Scientist: The target is phosphopantetheine adenylyltransferase from a Flavobacteriales bacterium: MKIAVFPGSFDPLTLGHISIIEAGLKLFDKIIIAIGSNEQKKNMFPLSEREKMIQLNFKDNKNISIKSYKGLTVDFCERENAQHIIRGIRNSNDFNYEQSIAFMNYRLNDKIQTCFLPSTQEYAFISSSIVKEILLNKDTIDKLQLKKKLKPFLSRDVLNQII

The starting minibinder is: MSALELLREVLEEGGRLLDVIEIPSADPNRREYAVVAEYEGEEFLLFVVETPDEVTLRNAGFDSSPDDDEAFSRLFDRFQEAVERR

In silico complex, binder last:
């Protein structure tokens, strides 16, 4: 059984994340979506809301589980009997950062490999930061305009949850 | 004092630097490091970037704390204070 961990803050879950998860399900038997934070900035959405976003999008898929963890990602992988880490790559700057982290993770545990999945052209522009910027200005526009601005970035389930 | 030396000093109280690699950069004015550290009983994979204009510290692992990782936040605050004082 090939189990992969897809770590991220998912703050919020975007179409980019969903695309990477769906691509990963073609390669691995199970995916553990591991929710955390990799930045000093506080998350916009509480953990329970981020978990709900993921659950709504994948509720009928028995090959996906949702977990949170502390500490090193490779130690989490070992506890979960996962042999792989999935990361999405949108551009060359993502790759330089992700390659560096993958090198250190491999030094920490050489039985765990990082698999880089490229974003398609359709989703390469998507980031949680753009979504957060739009949401920080939500009081300046009406609800229909807000939905229209967010629709290229978010699934229907996530839109319905946060608007 | 370099950003890595400052991080090592900050870690001398409540922590420990466990491993470090310098990541090759095409920009000669940019130094990048992946660092394994322990702080307040937690282990972190950190990413440090230094340019002439700024220093950044990121938690390159992921932490599931509902209010973000308090230990990382305290480490980050102490590190930023050290950077500002150099």
């Amino acid at each position: 059984m090939k189990i992969a961990v897809f770590p991220g803050s998912f703050d919020p879950l975007t179409l980019g994340h969903i695309s990477i998860i769906e691509a990963g399900l073609k390669l691995f038997d199970k995916i553990i979506i591991a929710i955390g934070s990799n930045e000093q900035k506080k998350n916009m959405f509480p953990l329970s809301e981020r978990e709900k976003m993921i659950q709504l999008n994948f509720k009928d898929n028995k090959n996906i589980s949702i977990k949170s963890y502390k500490g090193l990602t490779v130690d989490f992988c070992e506890r979960e009997n996962a042999q792989h880490i999935i990361r999405g790559i949108r551009n060359s700057n993502d790759f330089n950062y992700e390659q560096s982290i993958a090198f250190m993770n491999y030094r920490l545990n050489d039985k765990i490999q990082t698999c880089f999945l490229p974003s398609t052209q359709e989703y390469a522009f998507i980031s949680s930061s753009i979504v957060k910027e739009i949401l920080l200005n939500k009081d300046t526009i009406d609800k229909l305009q807000l939905k229209k601005k967010l629709k290229p970035f978010l699934s229907r389930d996530v839109l319905n949850q946060i608007i | 004092m370099s950003a890595l030396e400052l991080l090592r000093e900050v870690l001398e109280e409540g922590g420990r630097l466990l491993d470090v690699i310098e990541i090759p950069s095409a920009d000669p004015n940019r130094r990048e490091y992946a660092v394994v550290a322990e702080y307040e009983g937690e282990e972190f994979l950190l990413f440090v970037v230094e340019t002439p204009d700024e220093v950044t510290l990121r938690n390159a692992g992921f932490d599931s704390s509902p209010d973000d990782d308090e230990a990382f936040s305290r480490l980050f605050d102490r590190f930023q204070e050290a950077v500002e004082r150099r």

Colleague: All structures and outcomes here are computed predictions, untested by experiment.

Scientist: What comes of giving the binder tyrosine in place of Phe47, asparagine in place of both Gly61 and Phe62, and glycine in place of Ser64?

Colleague: This candidate is computed to be favorable and becomes the baseline. In a shifted pose, binder Asn61 hydrogen bonds to target Tyr69 and Gly71, perhaps offsetting the broad packing lost with Phe62. No single substitution can take the credit.

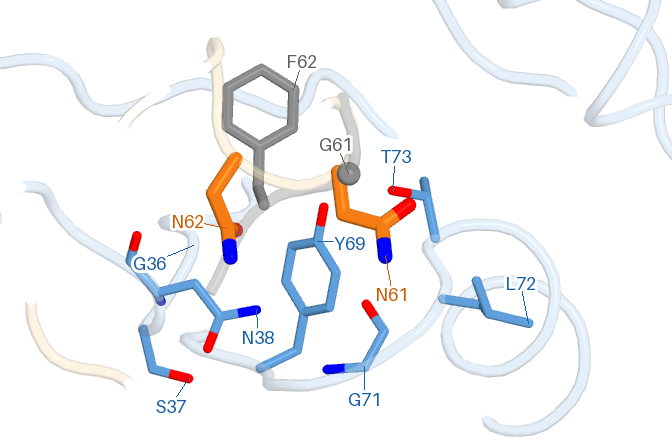
Asparagines in place of binder Gly61 and Phe62 (old side chains gray, new orange), with target Gly36, Tyr69 and Gly71 in blue. Only one of the repeated predictions is pictured each time, with dashes for its possible hydrogen bonds; the description keeps to bonds found in a majority of the models.

Scientist: And proline in place of Ala60, aspartate in place of Ser65 and alanine in place of Asp67?

Colleague: They are computed to be unfavorable, so the baseline stays. Binder position 67 trades target Glu39 and Gln40 for Lys42, while binder Asn61 exchanges packing against target Leu72 for a hydrogen bond to Thr73.

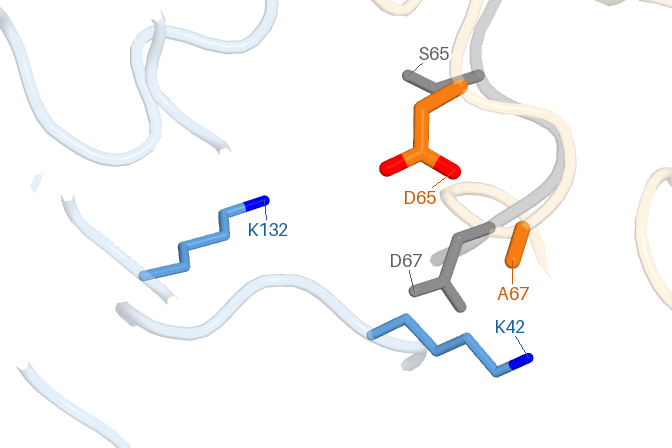
Alanine in place of binder Asp67 and aspartate in place of Ser65, overlaid, with target Lys42 and Lys132.

Scientist: What about histidine in place of both Ile23 and Arg58, with lysine in place of Asp68?

Colleague: The computed effect is neutral, and they are not kept. Binder His23 and Tyr47 gain hydrogen bonds to target Ser100, but backbone bonds to target Glu39 and Tyr69 disappear. Gains and losses may cancel.

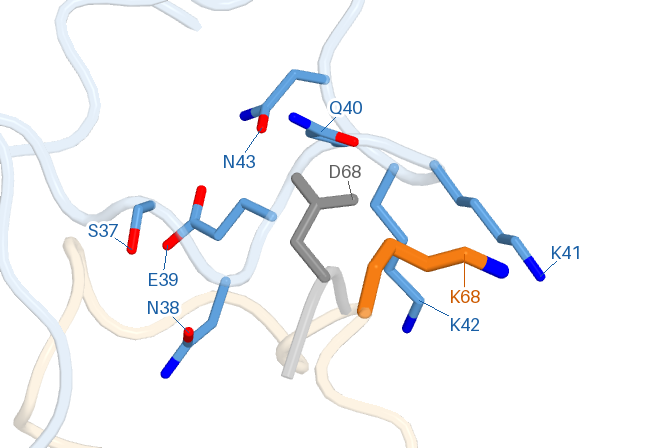
Lysine in place of binder Asp68, with target Asn38, Glu39 and Lys42.

Scientist: Alanine in place of Val20, methionine in place of Leu45, leucine in place of Ala60 and glycine in place of Pro66?

Colleague: That set is computed to be favorable and carries forward. Binder Met45 lies against target Met104 as leucine did, and a shift brings binder Ile23 onto target Tyr97. Binder Asn61 loses its hydrogen bonds, however, so the contacts leave the gain unclear.

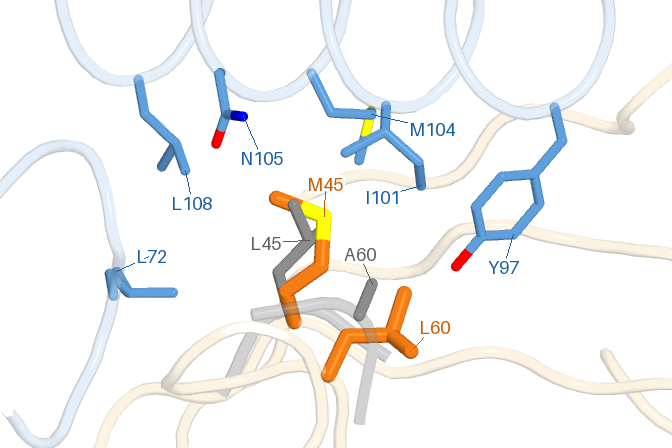
Methionine in place of binder Leu45 and leucine in place of Ala60, with target Tyr97, Ile101 and Met104.

Scientist: Asparagine in place of Pro24, valine in place of Phe44, and leucine in place of both Asp63 and Gly66?

Colleague: These are computed to be strongly unfavorable. Binder Asp63 has a salt bridge to target Arg87 and a backbone hydrogen bond to target Tyr69. Uncharged leucine keeps neither, which may contribute.

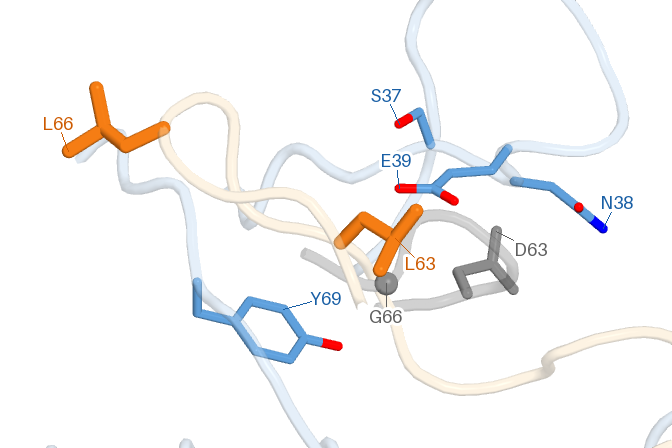
Leucines in place of binder Asp63 and Gly66, overlaid, with target Ser37, Asn38 and Tyr69.

Scientist: How about phenylalanine in place of Val36, histidine in place of Ser65 and serine in place of Gly66?

Colleague: The candidate is computed to be unfavorable by a wide margin. Binder Val36 touches target Met104 and Leu108, whereas phenylalanine retains only Leu108. The new loop residues offer almost no contact in return.

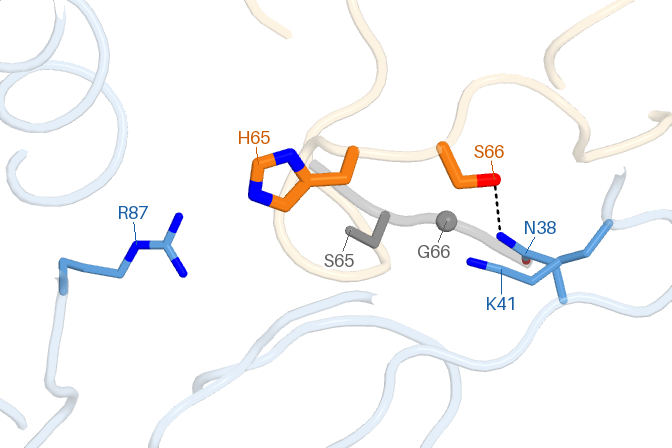
Histidine in place of binder Ser65 and serine in place of Gly66, overlaid, with target Asn38, Lys41 and Arg87.

Scientist: Phenylalanine in place of Val35, with leucine in place of Gly66?

Colleague: This pair is computed to be unfavorable. Neither side chain adds real contact, and binder Asn62 loses its backbone pairing with target Gly71, suggesting a disturbed loop.

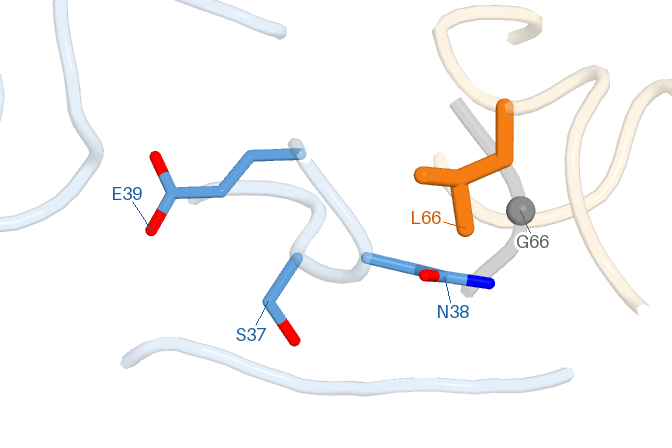
Leucine in place of binder Gly66, overlaid, with target Ser37, Asn38 and Glu39.

Scientist: Methionine in place of Tyr47, leucine in place of Asn62 and serine in place of Gly64?

Colleague: Together they are computed to be very unfavorable. Binder position 47 gives up aromatic packing with target Tyr97, and Leu62 lacks the amide that bonds to the backbone of target Tyr69 and Gly71. Either loss could matter.

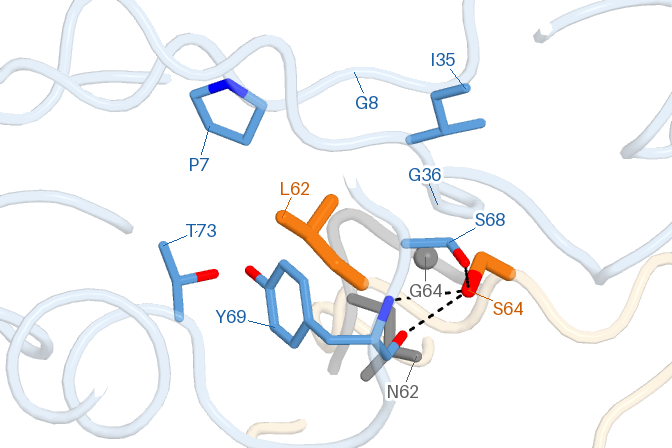
Leucine in place of binder Asn62 and serine in place of Gly64, with target Pro7, Gly36 and Tyr69.

Scientist: What of glutamate in place of each of Asp19, Leu60 and Asp69, plus threonine in place of Ser73?

Colleague: That is computed to be unfavorable. Binder Glu19 preserves the salt bridge to target Arg107, and binder Glu60 gains a hydrogen bond to target Tyr97. Placing charge near hydrophobic target Ile101 may cost more than that bond returns.

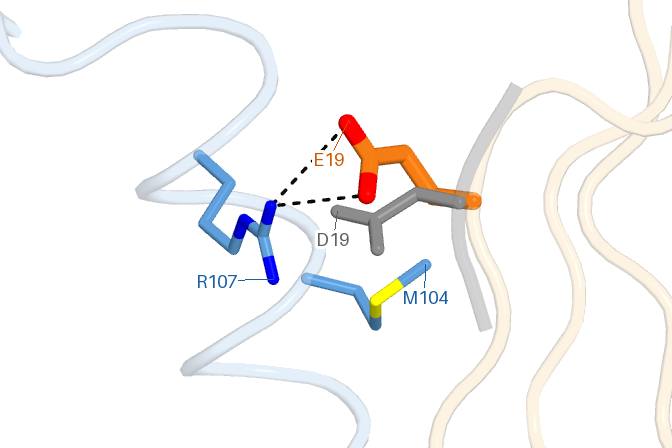
Glutamate in place of binder Asp19, with target Met104 and Arg107.

Scientist: Serine in place of Asp63, alone?

Colleague: It is computed to be favorable and joins the baseline. The salt bridge to target Arg87 goes, but serine hydrogen bonds to the backbone of target Ser37. Binder Asp69 also gains a backbone bond to target Glu39 and a salt bridge to target Lys70, plausibly repaying the loss.

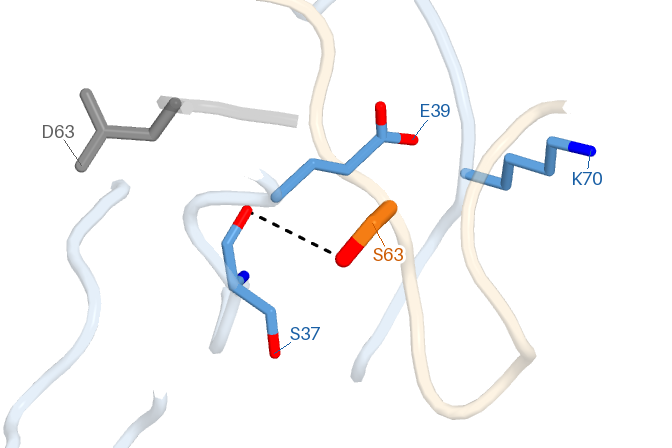
Serine in place of binder Asp63, overlaid, with target Ser37, Glu39 and Lys70.

Scientist: Valine in place of Ala34, tyrosine in place of Val36 and aspartate back in place of Ser63?

Colleague: The trio is computed to be favorable and is kept. Binder Val34 rests against target Ser100 and Met104, where alanine made little contact, and binder Tyr36 holds both target Met104 and Leu108. Binder Asp63 regains target Arg87. Since serine did better alone, fuller packing on the target helix probably drives the gain.

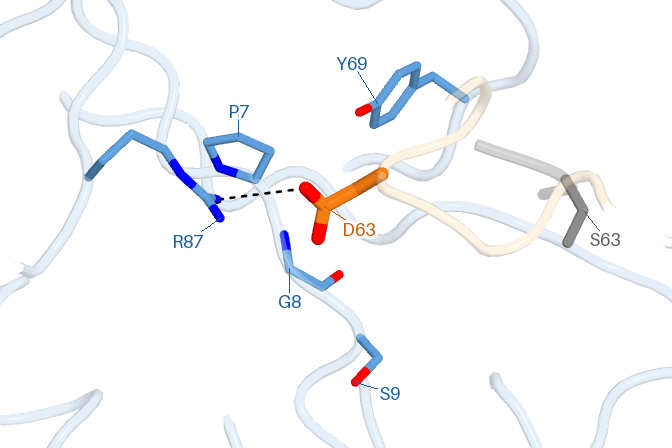
Aspartate in place of binder Ser63, overlaid, with target Pro7, Tyr69 and Arg87.

Scientist: Valine in place of Ala20, threonine in place of Ile21, alanine in place of Val35 and serine in place of Asn62?

Colleague: This candidate is computed to be sharply unfavorable. The binder adopts a different pose, losing Ile21's packing against target Phe103, Met104 and Arg107, along with Asn62's hydrogen bonds to target Ser37 and Gly71.

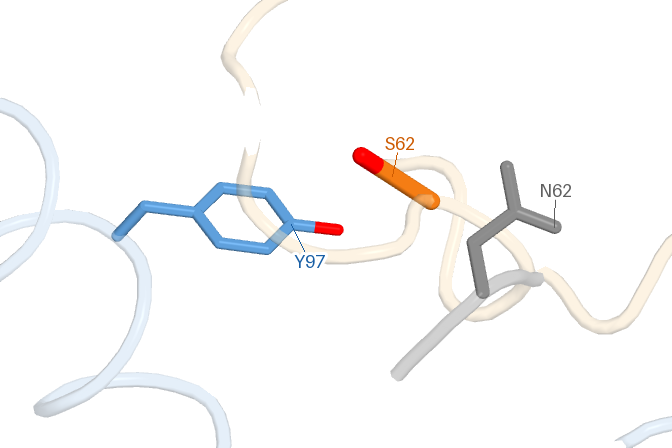
Serine in place of binder Asn62, overlaid, with target Tyr97.

Scientist: Lysine in place of Glu43 and glycine in place of Ser65?

Colleague: Computed to be favorable, this pair enters the baseline. Binder Glu43 sits near target Asp75, so lysine probably relieves repulsion between negative charges. Binder position 65 meanwhile loses a backbone hydrogen bond to target Asn38.

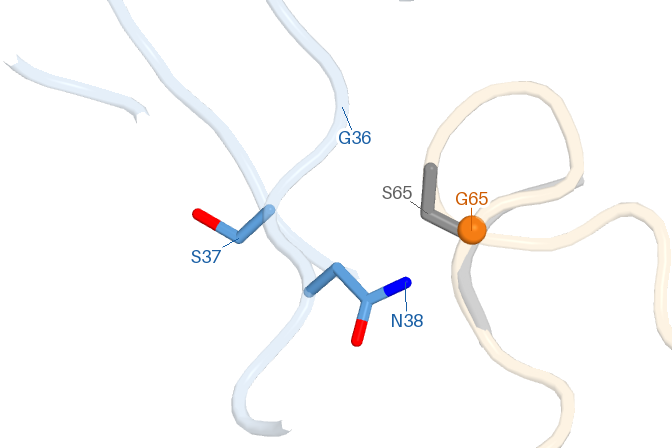
Glycine in place of binder Ser65, with target Gly36, Ser37 and Asn38.

Scientist: Valine in place of Ile23, glutamine in place of Asp67 and proline in place of Glu70?

Colleague: These are computed to be favorable and are adopted. Binder Val23 keeps target Asn96 and Ser100 while releasing Tyr97, and binder Gln67 gains a backbone hydrogen bond to target Glu39. Binder Pro70 has no lasting target contact but might steady the start of its own helix.

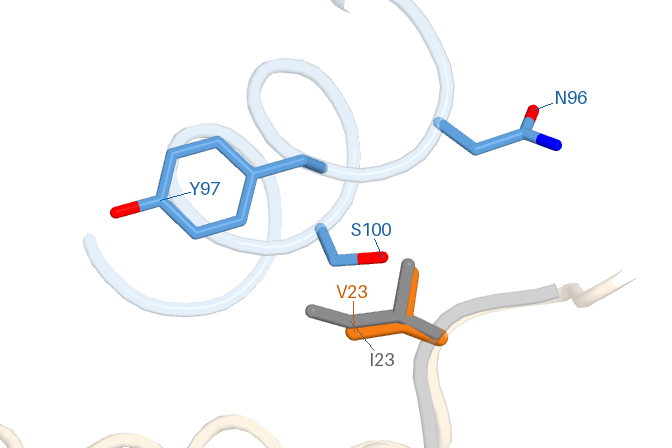
Valine in place of binder Ile23, with target Asn96, Tyr97 and Ser100.

Scientist: What does tryptophan in place of Asp63 do?

Colleague: That substitution is computed to be unfavorable. The ring lies against target Pro7, Gly8 and Arg87, but apparently cannot make up for the lost salt bridge and the backbone bond to target Tyr69.

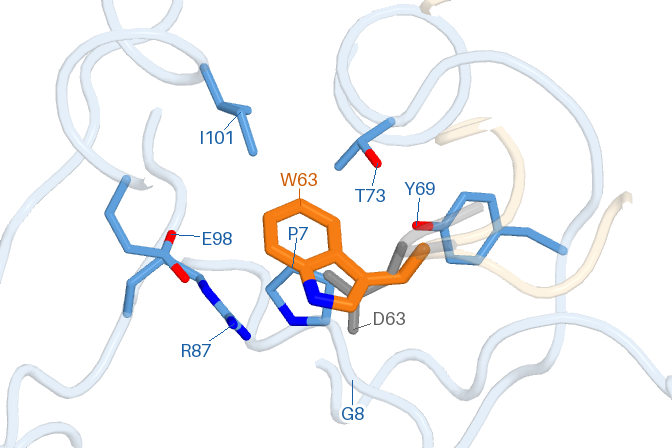
Tryptophan in place of binder Asp63, with target Pro7, Gly8 and Arg87.

Scientist: Threonine in place of Ile21, methionine in place of Tyr36, histidine in place of Lys43 and lysine in place of Arg58?

Colleague: The combination is computed to be highly unfavorable. Smaller, more polar Thr21 only grazes the target helix that isoleucine covers. Binder His43 also lacks the salt bridge that lysine now makes with target Asp75. Binder Met36 adds target Leu72, seemingly too little to compensate.

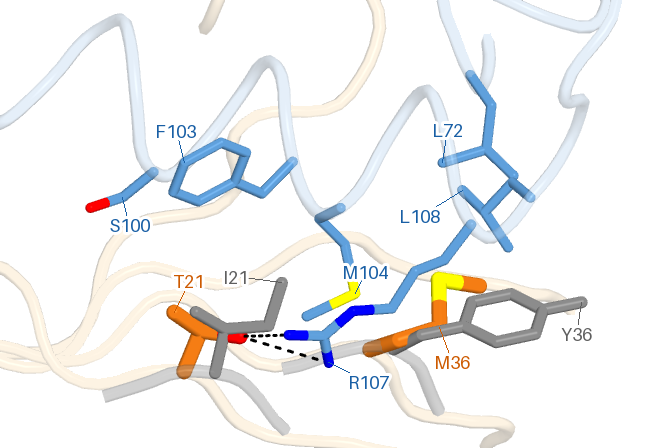
Methionine in place of binder Tyr36 and threonine in place of Ile21, with target Leu72, Met104 and Arg107.

Scientist: And leucine in place of Gly66 by itself?

Colleague: Alone, it is computed to be unfavorable. Leucine reaches target Lys42, but binder Pro24 loses its backbone bond to target Asn96. The loop may need glycine's conformational freedom.

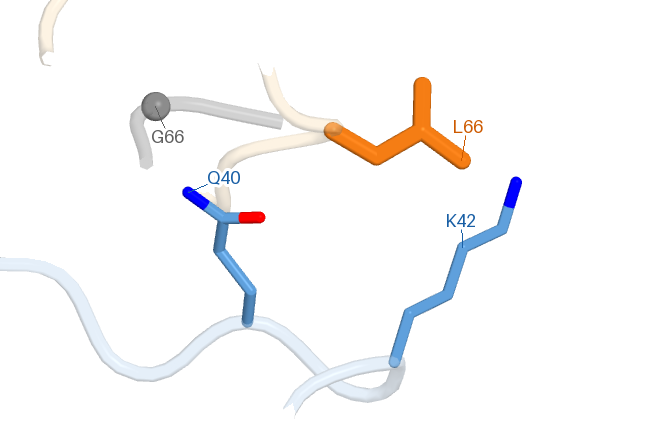
Leucine in place of binder Gly66, overlaid, with target Gln40 and Lys42.

Scientist: Tryptophan in place of Ile21, methionine in place of Val23, isoleucine in place of Arg58 and alanine in place of Gly66?

Colleague: They are computed to be heavily unfavorable. Binder Trp21 loses target Met104 and Arg107, binder Met23 loses target Asn96, and binder Tyr36 comes off target Met104. The larger side chains may keep the sheet from seating closely.

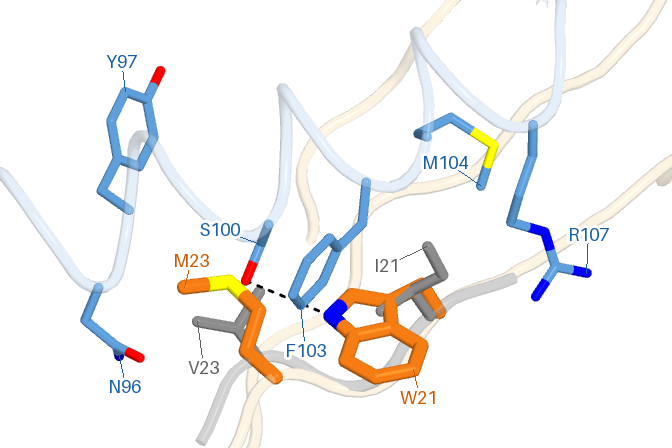
Tryptophan in place of binder Ile21 and methionine in place of Val23, with target Ser100, Phe103 and Met104.

Scientist: Which design is best overall?

Colleague: The candidate that introduces Val23, Gln67 and Pro70 is computed to be far more favorable than the start, with a confidently predicted interface: MSALELLREVLEEGGRLLDAIEVPSADPNRREYVVYAEYEGEKFMLYVVETPDEVTLRNLNNDGGGQDDPAFSRLFDRFQEAVERR

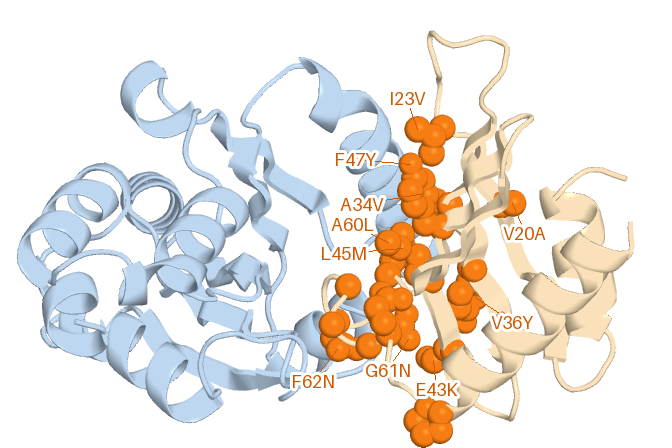
The final complex, with the target pale blue, the binder pale orange and side chains that differ from the start as orange spheres.

Scientist: So what does this target want from a binder?

Colleague: The predictions favor a largely hydrophobic sheet face around target Met104, built from binder Ile21, Val34, Tyr36 and Met45, with aromatic binder Tyr47 against target Tyr97 and compact binder Val23 beside target Ser100. Complementary charges flank it, binder Asp19 meeting target Arg107 and binder Lys43 meeting target Asp75.

In the binder's loop, they favor an amide at 62 to hydrogen bond with the target backbone, a small polar serine or aspartate at 63, and glycine at 66. They argue against bulky hydrophobic residues at 63 and 66, where single substitutions give the clearest evidence. More tentatively, since those changes come in groups, they argue against replacing Ile21 or Asn62, or setting an acid opposite target Asp75.